The target was the FAD-binding FR-type domain of phthalate dioxygenase reductase from Burkholderia cepacia. Its binding site lay across several strands and the adjoining loops, a surface mixing nonpolar, polar and charged side chains.

Target sequence: DGFLRLKIASKEKIARDIWSFELTDPQGAPLPPFEAGANLTVAVPNGSRRTYSLCNDSQERNRYVIAVKRDSNGRGGSISFIDDTSEGDAVEVSLPRNEFPLD

Starting antibody Fv: VH: QVQLVQSGAEVKKPGASVKVSCKASGYTFNIYFINWVRQATGQGLEWMGWMLPVLGSAGYAQKFQGRVTMTRNTSISTAYMELSSLRSEDTAVYYCARTTINPGRNYDSGDNVWGQGTTVTVSS VL: QSVLTQPPSVSAAPGQKVTISCSGSSSNIGSRNVYWYQQLPGTAPKLLIYSNSNRPSGIPDRFSGSKSGTSATLGITGLQTGDEADYYCGTYLFTDDLYLVFGGGTKLTVL

Folding the sequences together gives this model.
Amino acid sequence: DGFLRLKIASKEKIARDIWSFELTDPQGAPLPPFEAGANLTVAVPNGSRRTYSLCNDSQERNRYVIAVKRDSNGRGGSISFIDDTSEGDAVEVSLPRNEFPLD
Amino acid sequence: QVQLVQSGAEVKKPGASVKVSCKASGYTFNIYFINWVRQATGQGLEWMGWMLPVLGSAGYAQKFQGRVTMTRNTSISTAYMELSSLRSEDTAVYYCARTTINPGRNYDSGDNVWGQGTTVTVSS
Amino acid sequence: QSVLTQPPSVSAAPGQKVTISCSGSSSNIGSRNVYWYQQLPGTAPKLLIYSNSNRPSGIPDRFSGSKSGTSATLGITGLQTGDEADYYCGTYLFTDDLYLVFGGGTKLTVL
């Protein structure tokens, strides 16, 4: 149940109000594996924590990709993540947490 | 393999609504955009919008803003398109399609797949 | 009509070669990947070419794609009667939002 300190390797708007974040190990090391449907909890700049679903192929070991909708739900954590971060920034995230099977 | 199976044909009167379903199998439903495209008889393909299952977010072609809603139920890997205030000009075959592009990248894999189409007929 | 322009029809004899053009602008074909779709009569469209020139698994190499400037071309060699279909080019635009654009379609007749 540790936290990882990752780097925002890429930050890109991919649709209206939707941003993609690619998170990698700062030294290029492989990341803990995840299953399809897993999520991460991210410590965002405004001090809150937000949970996002992993959106890349679960067989990849060198990155996590999350999709973040820019909206003001709760305390504005997603807006803080989108507006107050830059590529190259460090971010603390949980280990991947697998969802319960749905199929 | 990767498959999209759509609900059956619908006959509607002007002013009604229609909701078409698109059940996905053979891939991780959440991480690919689903596009909806329609085609009137003898006409070309007309894009209606996209929906991203992981977020439940959608974007619509301007022509359909205010009349279309695209949703999903991730527990059964199913996307939905609902078109309201139907007119005779909405008579068409409606397709769902999984694109090769995913949220993290303009990634192309060639694994594009289309549903079989749902005929919607709007007549008085 | 469509921002991507295709000839409405083309024809050629079995065994011959045909090309289908798709003309756009710098804001679409000039800067974006081009996709080609085949729609056989009475069926859903099927992806033939992605990312300008790549074939999905199962598409024979007699189908080819290329792009130059603001134009793209689908080439079909060794024409068969089963190739008789409508062919669409398409691009994804990523300006402010994701947007898929199709050409008007080209009907191929094999004589």

Binder residues carry the prefix H: (heavy chain) or L: (light chain), and residues without a prefix belong to the target. Numbering is sequential along each chain and follows no antibody scheme. All structures and outcomes were computed, and none was measured by experiment.

In the starting model, H:F33, H:W50, H:L52, H:L55 and H:P103 covered a nonpolar patch formed by I14, A15, I18 and A67. H:I31, H:V54 and H:P103 touched C55, and L:D97 paired with R16. Each step was made on and compared with the best design so far, called the baseline.

Step 1, L:D97->E in CDR-L3, was computed to be unfavorable. Glutamate kept the salt bridge and packing with R16 but lost the aspartate's hydrogen bond to the R16 backbone. The extra methylene probably put the carboxylate out of position for that bond, so aspartate stayed.

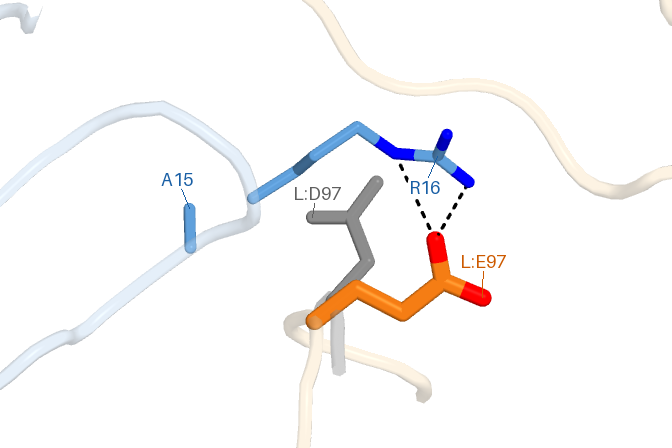
L:D97->E beside A15 and R16, with the old side chain gray, the new one orange and target residues blue. Only one of the repeated predictions is pictured each time, with dashes for its possible hydrogen bonds; the discussion ignores those that don't recur across predictions.

Step 2 combined H:W50->Q with H:G104->H and gave a predicted loss. The tryptophan had rested on A15 and I18, whereas glutamine only grazed I14 and A15. Histidine gained a hydrogen bond to E12, but the binder shifted and H:L52 left I18. Reduced nonpolar cover may have outweighed the new bond, and neither substitution was kept.

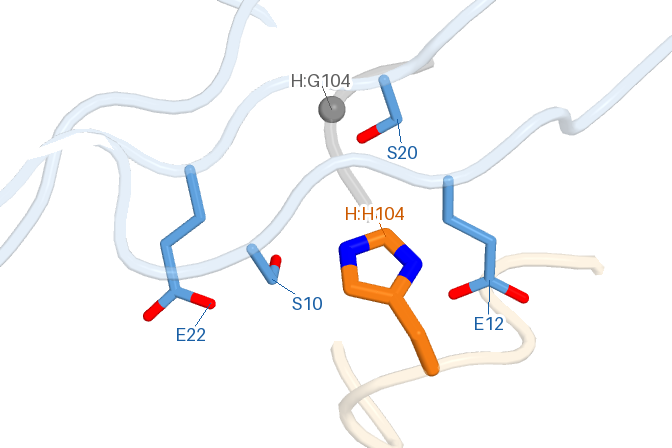
H:G104->H near S10, E12, S20 and E22, with the old binder superimposed on the new pose.

In step 3, H:S57->D with H:I101->L was predicted to be roughly neutral. Aspartate turned a marginal contact into a salt bridge with K69, and leucine reached I14 where isoleucine had lacked a regular partner. H:P103, however, lost its contact with C55 and its backbone hydrogen bond to S20, perhaps offsetting those additions. The baseline stood.

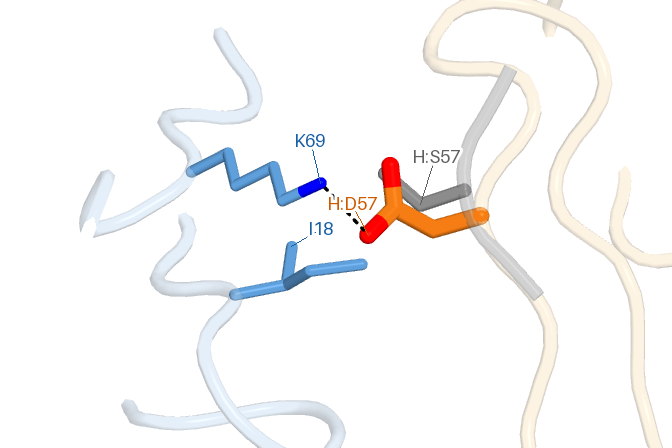
H:S57->D with I18 and K69.

Step 4 introduced H:I31->N, H:N102->H and L:Y92->F, yielding a better predicted binder. In CDR-H1, asparagine preserved the contact with C55 and added a hydrogen bond to the N56 backbone, which an isoleucine side chain cannot make. The other two positions had no consistent target contact before or after. The new bond was a plausible cause, though not an isolated one, and all three substitutions entered the baseline.

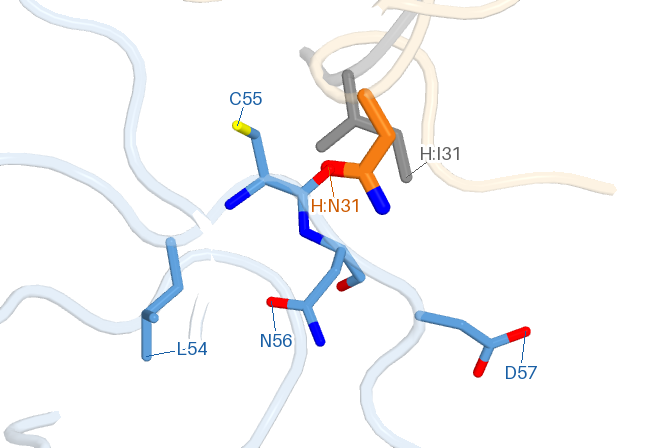
H:I31->N alongside L54, C55, N56 and D57.

Step 5, comprising H:N31->I, H:I101->M and L:F92->Y, was predicted to be deleterious. Isoleucine still touched C55 but gave up the bond to N56. H:I101, which lay against I14 in this baseline, became a methionine facing C55, and H:L55 lost A67. The result fitted a role for the asparagine's hydrogen bond, and the set was discarded.

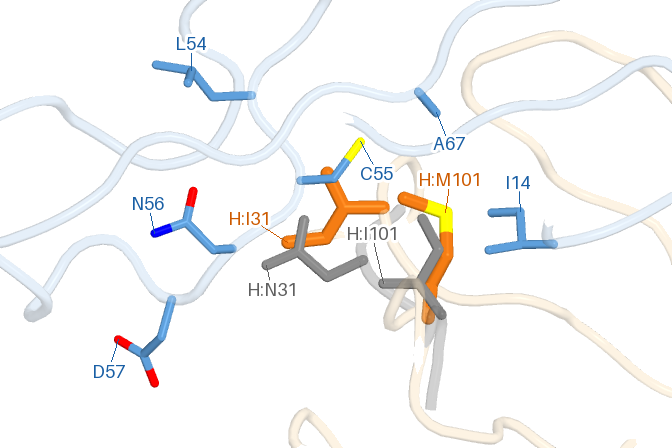
H:N31->I and H:I101->M with I14, C55, N56 and A67.

In step 6, H:N31->L, L:R32->Y and L:P56->A were together predicted to destabilize the complex. Leucine lay against C55 and N56 without the hydrogen bond, and the binder shifted. Neither light-chain position engaged the target in either form. Nonpolar packing seemed a poor replacement for the amide's bond, and the baseline was retained.

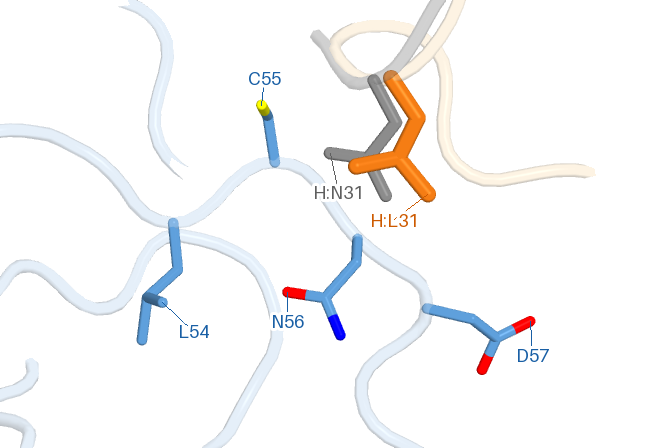
H:N31->L next to target residues L54 through D57.

Step 7, H:N112->G in CDR-H3, was computed to be about neutral. Neither residue made a lasting contact with the target. Elsewhere, H:H102 gained a hydrogen bond to the C55 backbone and touched N56, without evident benefit, so glycine was not adopted.

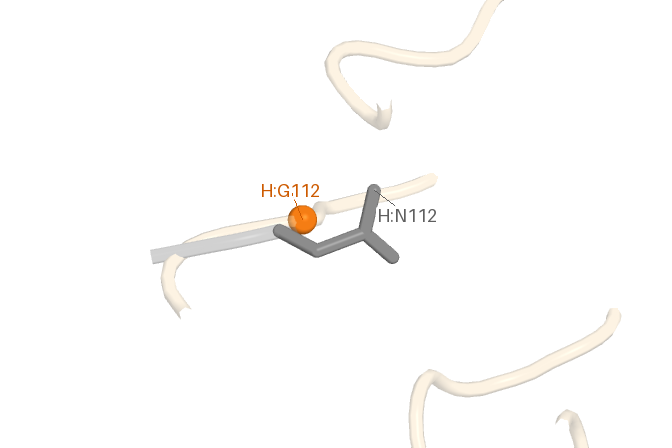
H:N112->G, with no target residue near enough to draw.

Step 8 paired H:W50->V with H:I101->M and produced a large predicted loss. The original residues had covered A15, I18 and I14, but the variant could not be placed reliably on the target, leaving its contacts unknown. Valine, like glutamine earlier, may have been too small to replace the broad indole ring. Both substitutions were dropped.

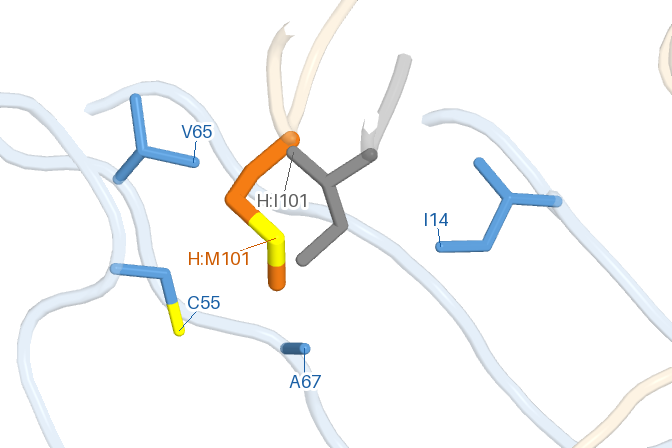
H:I101->M shown with I14, C55, V65 and A67.

Step 9, H:N31->I with L:Y99->T, gave a much poorer predicted binder and was set aside. The N56 hydrogen bond again disappeared, as did the contact of H:L55 with A67, although H:S57 gained a bond to K69. Neither L:Y99 nor its replacement steadily touched the target, so the contacts did not fully explain the size of the loss.

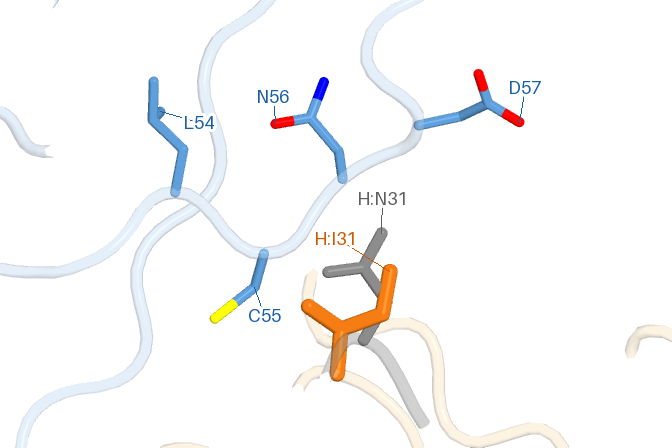
H:N31->I beside L54, C55, N56 and D57.

For step 10, H:I101->V with L:L98->M, the computed effect was probably unfavorable. The shorter valine no longer reached I14, while methionine touched I14 in addition to the leucine's partner, A15. The binder also shifted, making the cause hard to assign. The baseline did not change.

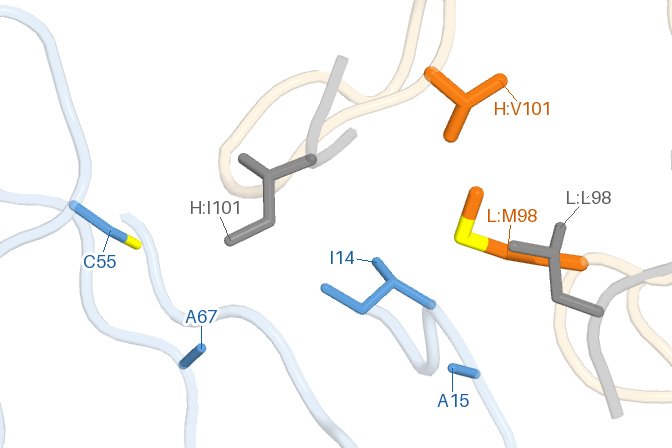
L:L98->M and H:I101->V with I14, A15, C55 and A67.

Step 11 brought H:I101->Y and L:D97->S, which were predicted to be strongly deleterious and were not kept. No dependable binding arrangement emerged. Serine could not have maintained the aspartate's salt bridge to R16, and tyrosine may have been too bulky for the space by I14, but their effects could not be separated.

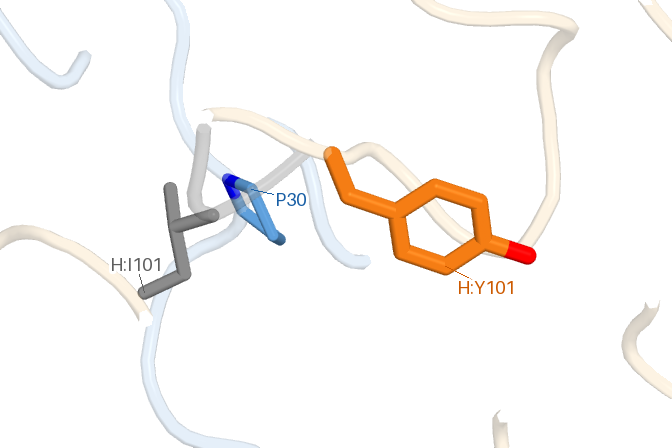
H:I101->Y and P30, with the old binder superimposed on the new pose.

In step 12, H:I101->L with L:N33->Y was predicted to stabilize the complex. Leucine settled against C55, whereas isoleucine had faced I14, and the light-chain position remained without a regular target partner. H:N31 added packing on N56, and H:R105 formed a salt bridge with E12. The differently branched leucine may have seated CDR-H3 better, although it was never tested alone. Both substitutions were carried forward.

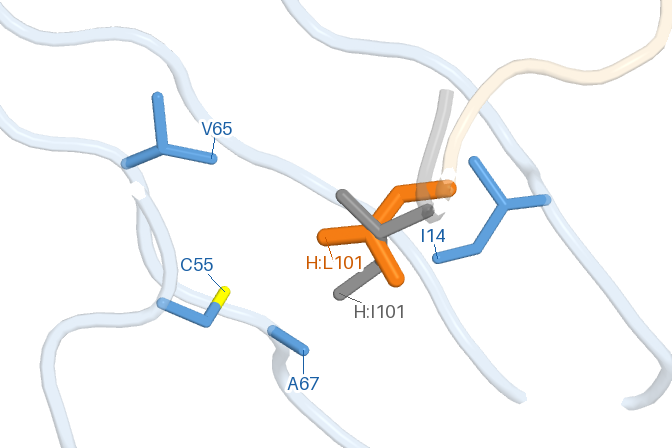
H:I101->L among I14, C55, V65 and A67.

Step 13, H:S57->D with H:Y107->G, was computed to be highly unfavorable. Aspartate again paired with K69, but the salt bridge from H:R105 to E12 was lost, along with the packing of H:L55 on A67 and L:D97 on R16. Neither H:Y107 nor the glycine held a target contact, so any effect there was probably indirect, perhaps through a looser CDR-H3. The pair was rejected.

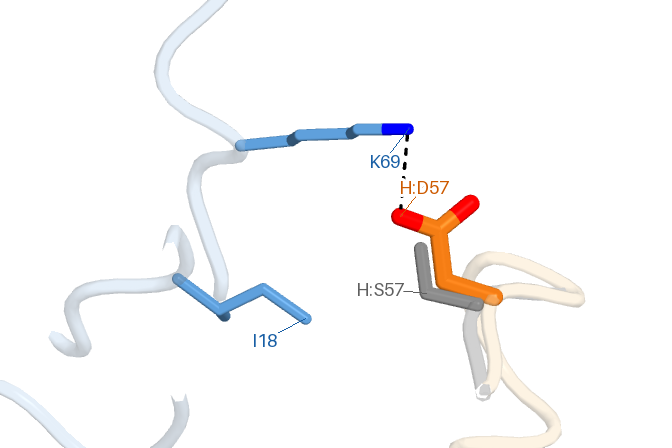
H:S57->D near I18 and K69.

Step 14 made H:S57->D alone, and the result was a predicted loss. Serine had only brushed I18 and K69, while aspartate packed against both and formed the salt bridge, so the contacts offered no clear explanation. Stripping water from a carboxylate beside I18 may have cost more than the ion pair returned, a cost that leucine could have masked in step 3. The larger loss in step 13 suggested additional harm from the glycine. Serine remained.

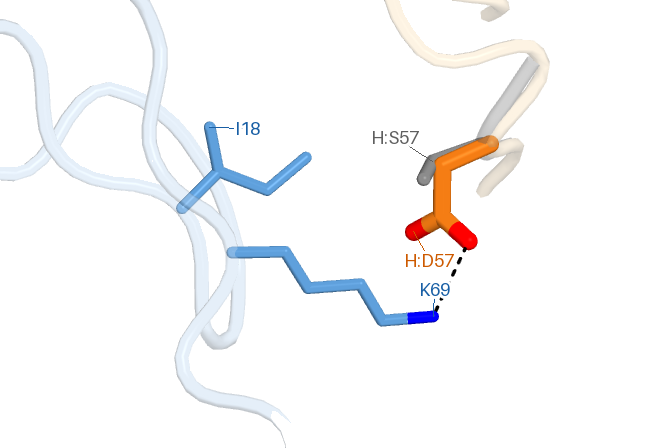
The single substitution H:S57->D, with I18 and K69.

Step 15 joined H:N31->L, H:L101->M and L:D97->W, and was predicted to destabilize the complex severely. The model gave no trustworthy placement of the binder. The side chains that had bonded to N56 and R16 were removed at once, a likely reason for the result, and none of the substitutions was retained.

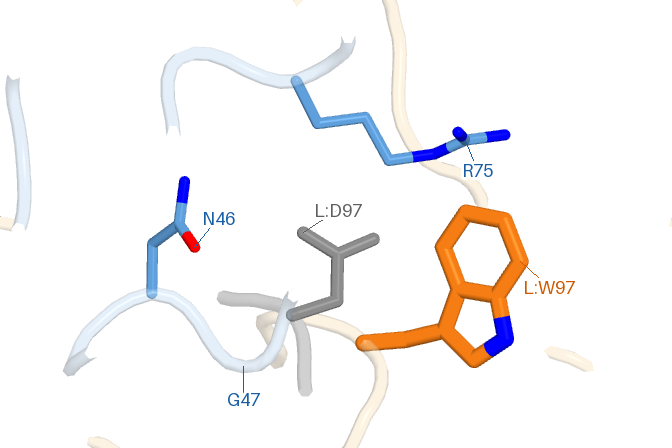
L:D97->W with N46, G47 and R75, the old binder superimposed on the new pose.

Step 16, H:Y107->T, brought a slight predicted gain and became the baseline. Neither side chain contacted the target consistently, so the contacts did not explain it. Together with step 13, it suggested that the loop could spare the aromatic ring but not the backbone restraint that glycine lacks.

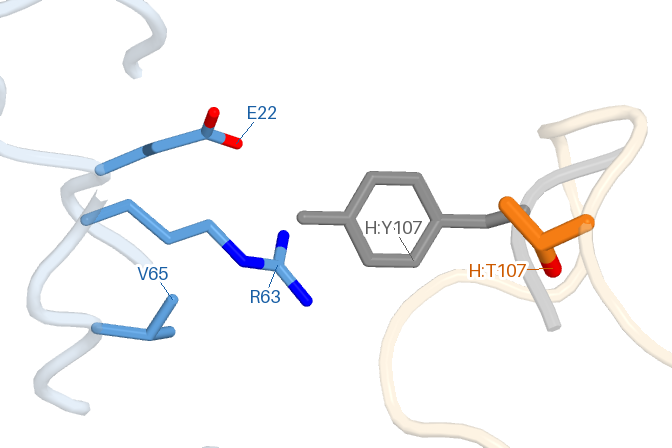
H:Y107->T with E22, R63 and V65.

With step 17, L:F94->D in CDR-L3, the design became a far poorer predicted binder. The phenyl ring had lain against I14, whereas aspartate found no lasting partner. H:W50 and H:L52 also lost I18, and new contacts from H:H102 and H:R105 did not compensate. A charged group probably suited this nonpolar surface badly, and phenylalanine was kept.

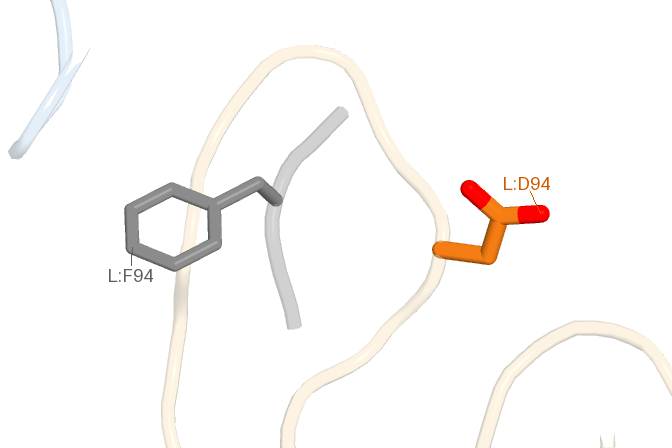
L:F94->D, with the old binder superimposed on the new pose and no target residue near enough to draw.

The best design overall came from step 16 and was a much better predicted binder than the start. It carried H:I31->N, H:I101->L, H:N102->H, H:Y107->T, L:N33->Y and L:Y92->F, and its interface was modelled with confidence.

Final design: VH: QVQLVQSGAEVKKPGASVKVSCKASGYTFNNYFINWVRQATGQGLEWMGWMLPVLGSAGYAQKFQGRVTMTRNTSISTAYMELSSLRSEDTAVYYCARTTLHPGRNTDSGDNVWGQGTTVTVSS VL: QSVLTQPPSVSAAPGQKVTISCSGSSSNIGSRYVYWYQQLPGTAPKLLIYSNSNRPSGIPDRFSGSKSGTSATLGITGLQTGDEADYYCGTFLFTDDLYLVFGGGTKLTVL

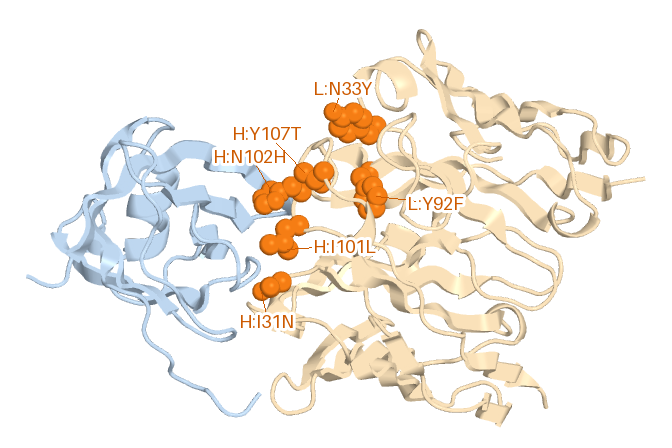
The whole final complex, with the target pale blue, the binder pale orange and side chains that differ from the start as orange spheres.

For this target, the predictions favored aromatic and aliphatic cover over I14, A15, I18 and A67, supplied by H:F33, H:W50, H:L52, H:L55, L:F94 and L:L98. Near C55, they favored designs with H:L101 for packing and H:N31 for a hydrogen bond to the N56 backbone, though both arrived with other substitutions. Complementary polar groups surrounded this core. The short acid L:D97 engaged both the side chain and backbone of R16, L:D96 paired with K13 and R16, H:R105 paired with E12 and E22 despite the nearby positive R63, and H:H102 hydrogen-bonded to S20.

Single substitutions argued against lengthening L:D97 or placing aspartate at L:F94 or H:S57. Combined ones argued, less directly, against shrinking H:W50, making H:N31 nonpolar, removing the charge of L:D97, putting glycine at H:107, or using methionine, valine or tyrosine at H:101. An added salt bridge was not enough by itself for a predicted gain, and the favored designs made their polar contacts while keeping the nonpolar patch covered.